The target is 3-deoxy-D-manno-octulosonate 8-phosphate phosphatase from a candidate division Zixibacteria bacterium.

Target sequence: MKNLTDRLRKIELVIFDVDGVLTDDTIFIGQNGAEFKRFNIADGLGIFIAKKYGLKIAFSSGRQSSATQARAKELGIIDIHQGTADKIDFYNQLKSKYNLDDENIAFVGNDLTDVNVMRQCGLAFTVPVSPSIVLKSADFITKKSGGAGVAREVLDMILDARGIDEEKRLP

Starting binder, an antibody Fv with heavy chain H and light chain L, each numbered sequentially: VH: EVQLVESGGGLVKPGGSLKLSCAASGFTFSNYLMSWVRQSPEKRLEWVAEVSDSGRRTYYPDTLTGRFTISRDNAKNTLYLEMTSLRSEDTAMYYCASKRKYIEYWGQGTLVTVSA VL: DIVMTQSPSSLAVSVGEKVTMSCRSSQSLSPEKNFKGGLAWFQQKPGQSPKMLIYWNSNRASGVPDRFTGSGSGTDFTLTISSVQAEDLAVYYCKQYLNGITFGGGTKLEIK

Co-folded model of the target and the binder:
Amino acid sequence: MKNLTDRLRKIELVIFDVDGVLTDDTIFIGQNGAEFKRFNIADGLGIFIAKKYGLKIAFSSGRQSSATQARAKELGIIDIHQGTADKIDFYNQLKSKYNLDDENIAFVGNDLTDVNVMRQCGLAFTVPVSPSIVLKSADFITKKSGGAGVAREVLDMILDARGIDEEKRLP
Amino acid sequence: EVQLVESGGGLVKPGGSLKLSCAASGFTFSNYLMSWVRQSPEKRLEWVAEVSDSGRRTYYPDTLTGRFTISRDNAKNTLYLEMTSLRSEDTAMYYCASKRKYIEYWGQGTLVTVSA
Amino acid sequence: DIVMTQSPSSLAVSVGEKVTMSCRSSQSLSPEKNFKGGLAWFQQKPGQSPKMLIYWNSNRASGVPDRFTGSGSGTDFTLTISSVQAEDLAVYYCKQYLNGITFGGGTKLEIK
Repeated sequence: MKNLTDRLRKIELVIFDVDGVLTDDTIFIGQNGAEFKRFNIADGLGIFIAKKYGLKIAFSSGRQSSATQARAKELGIIDIHQGTADKIDFYNQLKSKYNLDDENIAFVGNDLTDVNVMRQCGLAFTVPVSPSIVLKSADFITKKSGGAGVAREVLDMILDARGIDEEKRLP
Repeated sequence: EVQLVESGGGLVKPGGSLKLSCAASGFTFSNYLMSWVRQSPEKRLEWVAEVSDSGRRTYYPDTLTGRFTISRDNAKNTLYLEMTSLRSEDTAMYYCASKRKYIEYWGQGTLVTVSA
Repeated sequence: DIVMTQSPSSLAVSVGEKVTMSCRSSQSLSPEKNFKGGLAWFQQKPGQSPKMLIYWNSNRASGVPDRFTGSGSGTDFTLTISSVQAEDLAVYYCKQYLNGITFGGGTKLEIK
């Protein structure tokens, strides 16, 4: 396999963990169990642009959350799976659905439940503050922390590798 | 228990053809990238071919392009290497290997001898 | 193609001694910050097939003893055995998998 740029060019699907990747790994819980999450606006634009250029985007979460469902709907994400720690089944379903090899799939994770997928996928990303085994399972460690633009960083890297620079990414 | 068992090696004359097989068991074959690596009598290791987990993409070193063909049958858990126009320098032990990023399994090899 | 050069070609040591062997690539195997390298180390004992010891420059594969340490980056890589055991008699190969796949010529370790 070639350098990082060549591996990035092969990516056709990016699967994001939610908590600790799209968020800062916190939730707000109110009385009566209401749950809120804080999502990053730059990640939203990054996802819109990546989809414009044909990348498939999915969300995979061990935690069931109506906030995550609402964010996915807002961004037009149809491939979403929540409420299970075993993320490998969803990964394999998407791989089959889109007729992809592992080399075509990137996964962005940050915790123990992500390790099995990170070890199987073509290109695994994690964030700087991750458990040791997660860091050891990642091909790349992002500069941004969870909730601070991780998805935007990863998607920009993929688009850059395809020759889609900032001028082409203008809305 | 992971097992990779190569077969189909033997003595063949220059210009001949041979098809190697590798039977896999003990792991989910369709989840692994598969490759062939050969070891010369001088113990030098050389990558020969690689095929993606689905079998849709194949890769070869520039020096071997056109003479060797890798394929896999995921329904039979079997990897293949078809070799044509064999030369004496192709004499080697041919290993089947399955790999993911952090793990690599190797078979015990099958010997190919190309001699007049 | 990325050429991998190993040195020394052979060495002999006594049990308990520290061994260091090197592998040099013709191109950097760590072209980007924050990207893990594309170098692995393999052990081939007499009559056996190669077995992976180290992946991503310095990570030990499952079941590999702590005495084996991979280090280095860029073009220069080292495998160190901190206290050689009798069972470590083998040929050791480095492999790059950043651009194609190429192996070094091997370092033969003998036990006195």

Every structure and every binding outcome described here is computed from modelled complexes of the two partners; none has been measured.

## Mutant 1: H: lysine 101 to leucine

The substitution falls in CDR-H3. In the baseline, H:Lys101 forms a salt bridge with target Asp139 and packs against it and target Gly122. Its side chain also hydrogen-bonds to the backbone of target Met118 and Cys121, although its positive charge lies close to that of target Arg7.

Per the model, H: lysine 101 to leucine probably impairs recognition of the target. The baseline is unchanged. No confident placement emerges for the mutant, so its new contacts cannot be read. A likely reason is that leucine, uncharged and nonpolar, can replace neither the salt bridge nor the hydrogen bonds.

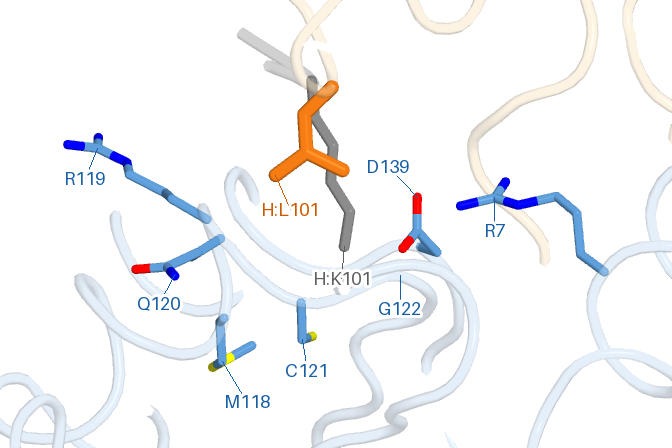
Close-up of H: lysine 101 to leucine, with the old side chain in gray, the new one in orange and target residues Arg7, Met118, Arg119, Gln120, Cys121, Gly122 and Asp139 in blue. Throughout, dashed lines are the polar contacts of just the one model drawn; the text goes by what most predictions agree on, which may be fewer bonds.

## Mutant 2: L: lysine 33 to glutamate

This position is in CDR-L1, at the fringe of the interface. L:Lys33 makes only glancing contact with target Phe140. The substitution reverses the side chain's charge from positive to negative.

It seems that L: lysine 33 to glutamate, when placed in the baseline, is favorable to binding. It is carried forward, and the baseline now has L:Glu33. The new side chain touches target Phe140 as lightly as the old one did, and no other contact changes, so the contacts do not explain the predicted gain.

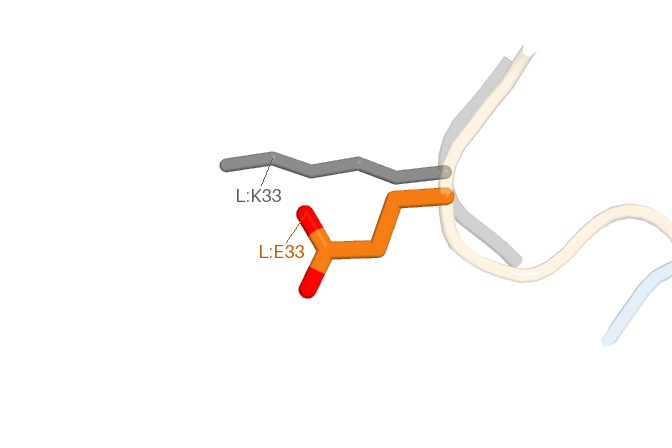
Close-up of L: lysine 33 to glutamate, where no target residue is near enough to be drawn.

## Mutant 3: H: glycine 55 to glutamine

H:Gly55 sits in CDR-H2, between residues that engage the target's acidic loop around Asp101 and Asp102. It has no steady target contact of its own. Glutamine adds a long, polar side chain.

The glutamine 55 form of the binder is predicted to grip the target less tightly. The baseline stays as it was. H:Gln55 only grazes target Asp101. Nearby, the backbone of H:Asp53 gains a hydrogen bond to target Asp101 and H:Arg56 gains a salt bridge with target Glu12, but H:Asp53 no longer packs on target Asp102. On the light chain, L:Asn34 loses its backbone-to-backbone hydrogen bond with target Ile141, and L:Phe35 its packing on target Phe140. The added bulk may disturb the fit more than its own contact repays.

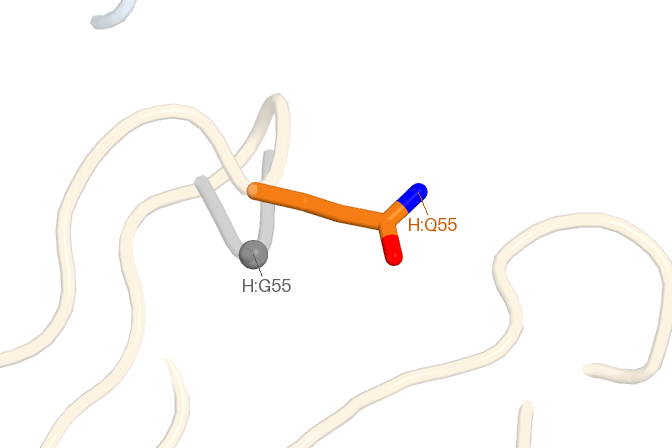
Close-up of H: glycine 55 to glutamine, where no target residue is near enough to be drawn.

## Mutant 4: H: arginine 56 to leucine

Also in CDR-H2, H:Arg56 forms a salt bridge with target Asp101. It packs on target Asn99 and hydrogen-bonds to both that residue's side chain and its backbone. Leucine keeps some bulk but gives up the charge.

Computed for H: arginine 56 to leucine: essentially unaltered binding to the target. The substitution is not kept. H:Leu56 merely brushes target Asn99 and Asp101. Meanwhile H:Arg57 picks up a salt bridge with target Asp101 and a hydrogen bond to target Asn104, and L:Pro31 packs on target Met1. The neighboring arginine, which carries the same charge, may be compensating for the lost one.

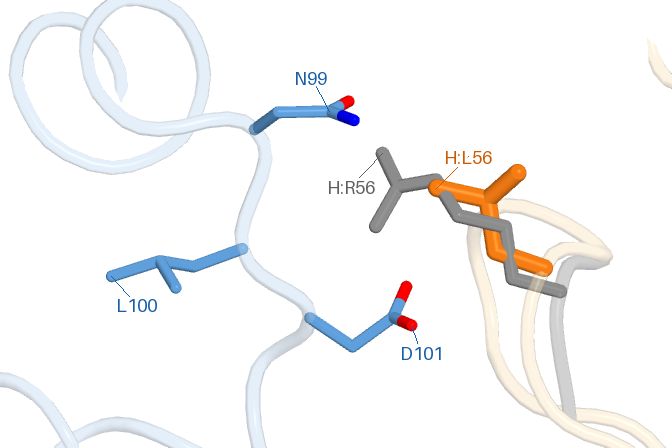
Close-up of H: arginine 56 to leucine, with target residues Asn99, Leu100 and Asp101.

## Mutant 5: H: arginine 100 to tyrosine

H:Arg100, in CDR-H3, packs against target Gln120 beside the more heavily engaged H:Lys101. Tyrosine exchanges a charged, flexible chain for an aromatic ring.

Per the model, H: arginine 100 to tyrosine probably impairs recognition of the target, and the baseline does not change. H:Tyr100 has no steady contact with the target. H:Tyr102 gains a hydrogen bond to target Arg119, but H:Lys101 loses its hydrogen bond to the backbone of target Cys121. The rigid ring may simply be a poor substitute for arginine's long chain here.

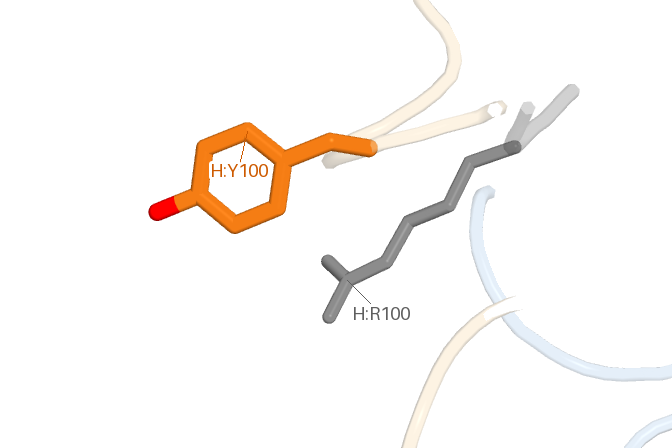
Close-up of H: arginine 100 to tyrosine, with the old binder laid onto the new pose and no target residue near enough to be drawn.

## Mutant 6: L: glutamate 32 to isoleucine

In CDR-L1, L:Glu32 lies at the edge of target Leu4 and makes only slight contact with it. Isoleucine replaces an acidic side chain with a greasy one, which on paper might suit a leucine neighbor.

It seems that L: glutamate 32 to isoleucine, when placed in the baseline, is unfavorable to binding, so the baseline stands. L:Ile32 touches target Leu4 no more firmly than glutamate did. The whole pose shifts, however: L:Asn34 loses its backbone-to-backbone hydrogen bond with target Ile141, L:Phe35 its packing on target Phe140, and L:Trp56 its packing on target Ala138. Those losses may account for the result, but the contacts do not show why the pose moves.

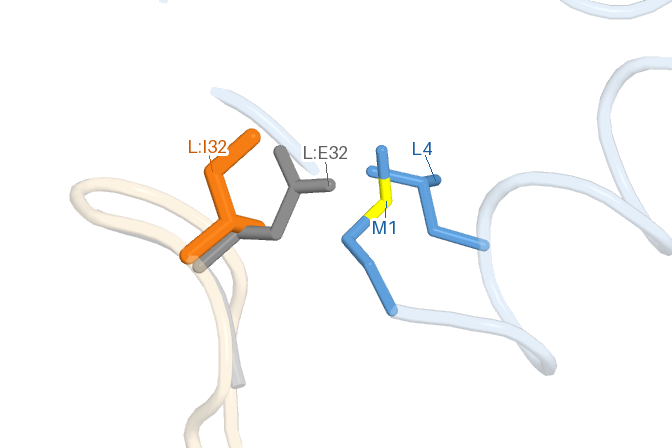
Close-up of L: glutamate 32 to isoleucine, with target residues Met1 and Leu4.

## Mutant 7: H: tyrosine 59 to phenylalanine

H:Tyr59, in CDR-H2, hydrogen-bonds to target Lys10 and Glu103, two oppositely charged residues. Phenylalanine keeps the aromatic ring and removes only the hydroxyl group.

The phenylalanine 59 form of the binder is predicted to grip the target much less tightly. It is set aside. The model finds no confident placement, so there are no new contacts to compare. Phenylalanine can't make the side-chain hydrogen bonds, which probably leaves a nonpolar ring facing charged residues.

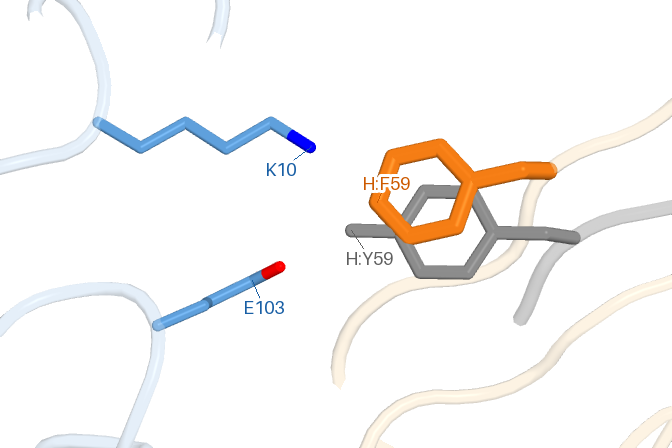
Close-up of H: tyrosine 59 to phenylalanine, with target residues Lys10 and Glu103.

## Mutant 8: L: lysine 36 to proline

L:Lys36, in CDR-L1, is anchored in two ways. Its side chain hydrogen-bonds to the backbone of target Leu135, Lys136 and Ala138, while its own backbone pairs with that of target Asp139, on which it also packs.

Computed for L: lysine 36 to proline: much weaker binding to the target. The baseline is retained. Again no confident placement results, and the new contacts are unknown. Proline has no polar side chain to replace lysine's hydrogen bonds, which probably contributes to the large predicted loss.

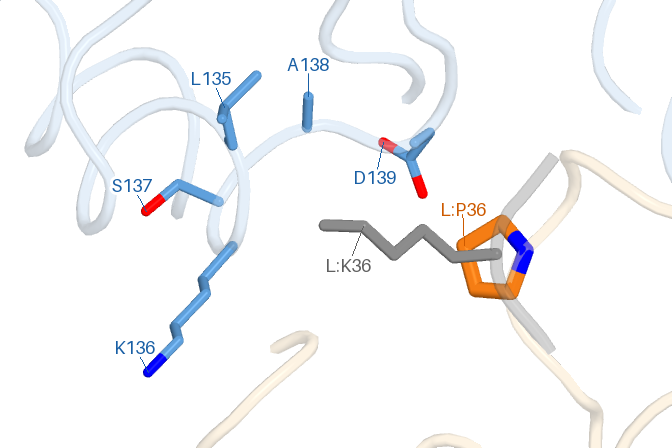
Close-up of L: lysine 36 to proline, with target residues Leu135, Lys136, Ser137, Ala138 and Asp139.

## Mutant 9: L: phenylalanine 35 to tyrosine

Still in CDR-L1, L:Phe35 packs on target Leu4 and Phe140. Tyrosine has the same ring plus a hydroxyl group, in a neighborhood that also includes target Arg7.

Per the model, L: phenylalanine 35 to tyrosine probably enhances recognition of the target, and by a large margin. It joins L:Glu33 in the baseline. L:Tyr35 keeps the packing on target Leu4 and Phe140, adds packing on target Asp139, and hydrogen-bonds to target Arg7. Elsewhere, L:Leu98 gains a backbone-to-backbone hydrogen bond with target Asn3. The likely advantage is a ring that still suits the nonpolar neighbors while its hydroxyl satisfies a polar one.

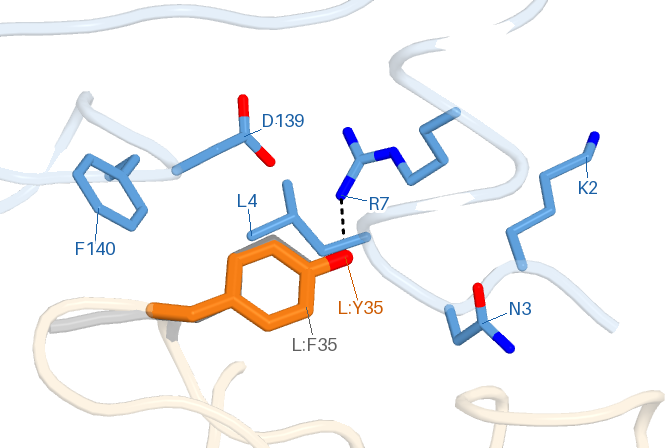
Close-up of L: phenylalanine 35 to tyrosine, with target residues Lys2, Asn3, Leu4, Arg7, Asp139 and Phe140.

## Mutant 10: H: serine 54 to glycine

H:Ser54, in CDR-H2, meets target Asp101 twice, with one hydrogen bond from its backbone and another from its side chain. Glycine has no side chain to offer.

It seems that H: serine 54 to glycine, when placed in the baseline, is favorable to binding. The baseline now carries H:Gly54 as well. The backbone hydrogen bond to target Asp101 survives; the side-chain one is gone. H:Arg56 gives up its packing on target Asn99 and its salt bridge with target Asp101. In return it gains a salt bridge with target Glu12, a hydrogen bond to target Asn104 and a backbone hydrogen bond to target Asp101. Those new contacts may outweigh the lost ones.

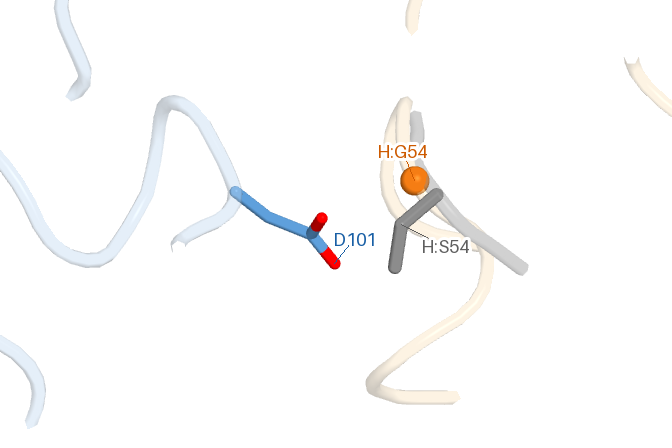
Close-up of H: serine 54 to glycine, with target residue Asp101.

## Mutant 11: H: tyrosine 59 to aspartate

This mutant returns to H:Tyr59, which in the current baseline both hydrogen-bonds to and packs on target Lys10 and Glu103. Aspartate is smaller, acidic and not aromatic.

The aspartate 59 form of the binder is predicted to grip the target about as tightly. It is not adopted. H:Asp59 has no steady target contact, but H:Arg57 forms a salt bridge with target Glu103, despite also coming near the like charge of target Lys10. That salt bridge may offset what tyrosine supplied.

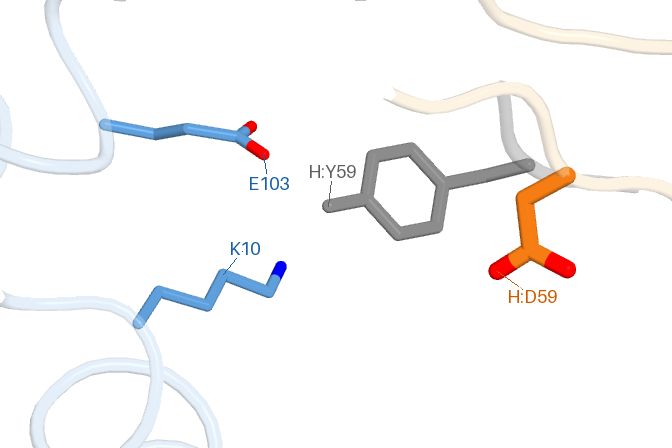
Close-up of H: tyrosine 59 to aspartate, with target residues Lys10 and Glu103.

## Mutant 12: H: serine 30 to lysine

H:Ser30, in CDR-H1, is peripheral and just reaches target Lys95. Lysine is longer and places a positive charge on the side facing another lysine.

Computed for H: serine 30 to lysine: practically unaltered binding to the target. The baseline remains. H:Lys30 touches target Lys95 as faintly as serine did, and nothing else changes. The contact is probably too slight for the matching charges to matter much.

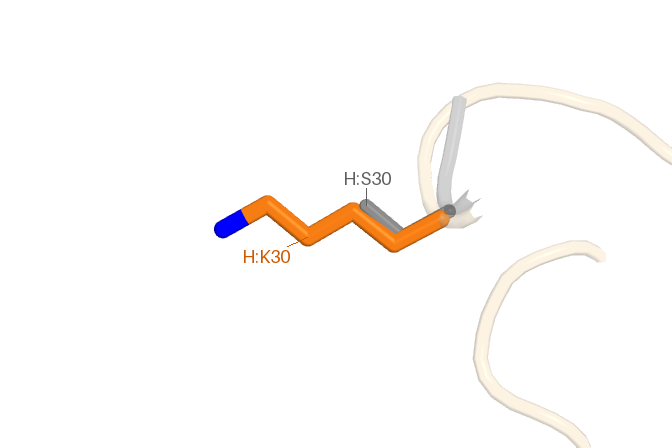
Close-up of H: serine 30 to lysine, where no target residue is near enough to be drawn.

## Mutant 13: L: asparagine 34 to serine

L:Asn34, in CDR-L1, packs on target Phe140 and Ile141. It also hydrogen-bonds to the backbone of target Ile141 through both its side chain and its own backbone. Serine is polar too, but shorter.

Per the model, L: asparagine 34 to serine probably impairs recognition of the target, and the baseline holds. L:Ser34 keeps both kinds of hydrogen bond and the packing on target Phe140, but not the packing on target Ile141. Across the interface, H:Arg56 exchanges its contacts with target Glu12 and Asn104 for ones with target Asn99. Serine's smaller size plausibly explains the lost packing.

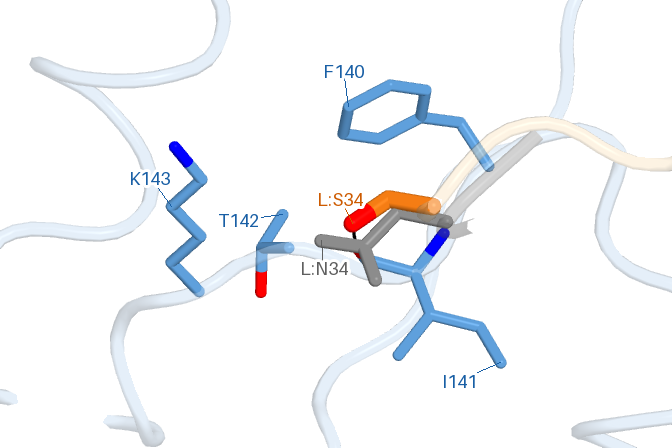
Close-up of L: asparagine 34 to serine, with target residues Phe140, Ile141, Thr142 and Lys143.

## Mutant 14: H: arginine 57 to tyrosine

In the current baseline, H:Arg57 of CDR-H2 packs on target Glu103. Tyrosine removes the positive charge but brings a broad ring and a hydroxyl group.

It seems that H: arginine 57 to tyrosine, when placed in the baseline, is largely inconsequential for binding, and it is not carried forward. H:Tyr57 packs on target Lys10, Glu103 and Asn104 and hydrogen-bonds to the last. The backbone of H:Gly55 gains a hydrogen bond to target Asp101, while H:Tyr59 loses the one to target Lys10. The ring's wider packing may balance the missing charge.

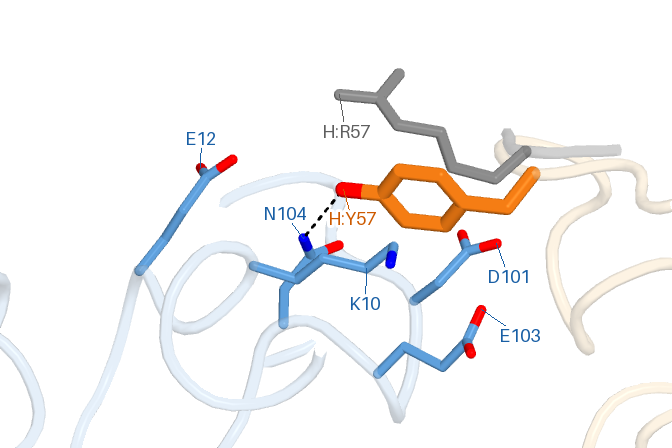
Close-up of H: arginine 57 to tyrosine, with target residues Lys10, Glu12, Asp101, Glu103 and Asn104.

## Mutant 15: H: arginine 56 to valine

H:Arg56 now holds a salt bridge with target Glu12, a hydrogen bond to target Asn104, and packing plus a backbone hydrogen bond on target Asp101. Valine is short and nonpolar.

The valine 56 form of the binder is predicted to grip the target far less tightly, and the baseline is kept. H:Val56 retains only the contacts with target Asp101. H:Arg57 gains a salt bridge with target Glu103, apparently without making up the difference. The loss of arginine's charge opposite target Glu12 is a plausible cause; the earlier leucine mutant started from a baseline without that salt bridge.

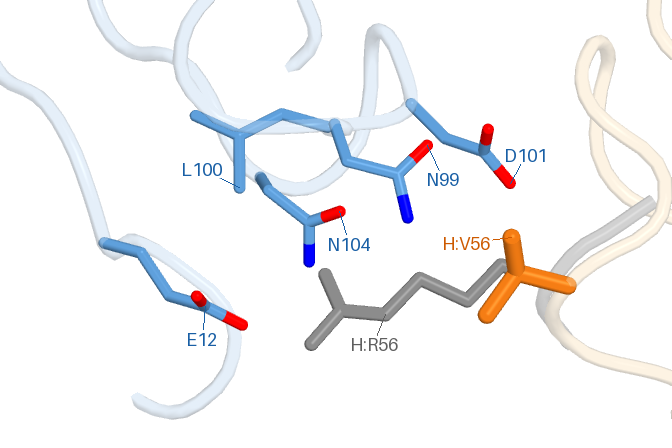
Close-up of H: arginine 56 to valine, with target residues Glu12, Asn99, Leu100, Asp101 and Asn104.

## The final design

The best design combines L: lysine 33 to glutamate, L: phenylalanine 35 to tyrosine and H: serine 54 to glycine. It is predicted to bind far better than the starting binder.

Final binder: VH: EVQLVESGGGLVKPGGSLKLSCAASGFTFSNYLMSWVRQSPEKRLEWVAEVSDGGRRTYYPDTLTGRFTISRDNAKNTLYLEMTSLRSEDTAMYYCASKRKYIEYWGQGTLVTVSA VL: DIVMTQSPSSLAVSVGEKVTMSCRSSQSLSPEENYKGGLAWFQQKPGQSPKMLIYWNSNRASGVPDRFTGSGSGTDFTLTISSVQAEDLAVYYCKQYLNGITFGGGTKLEIK

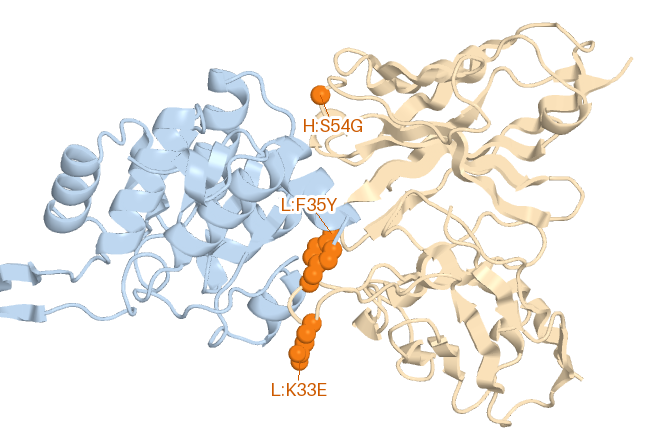
The whole final complex, with the target in pale blue, the binder in pale orange and the side chains that differ from the start as orange spheres.

## What this target wants from a binder

The predictions favor a light-chain CDR-L1 that combines aromatic packing with polar reach. Position L:35 wants a tyrosine, which suits both target Phe140 and target Arg7. L:34 favors asparagine over the smaller serine, and L:36 favors a lysine that can reach the target's backbone, with proline to be avoided. At the rim, glutamate is preferred at L:32 over isoleucine and at L:33 over lysine, for reasons the contacts leave open.

In CDR-H3, H:101 calls for a positive charge to meet target Asp139, and leucine is disfavored. Arginine is preferred to tyrosine at H:100.

CDR-H2 faces a largely acidic and polar patch, and its lessons depend more on context. Small residues are favored at H:54 and H:55. Arginine at H:56 appears valuable once it pairs with target Glu12, although leucine was tolerated in an earlier baseline. H:57 accepts arginine or tyrosine. At H:59, tyrosine is a sound choice and phenylalanine a poor one; aspartate was tolerated, but in a later baseline, so the two results are not strictly comparable. H:30 seems to matter little.

Overall, the predictions favor side chains that answer the target's charges, and warn against nonpolar replacements where a polar contact is already doing work.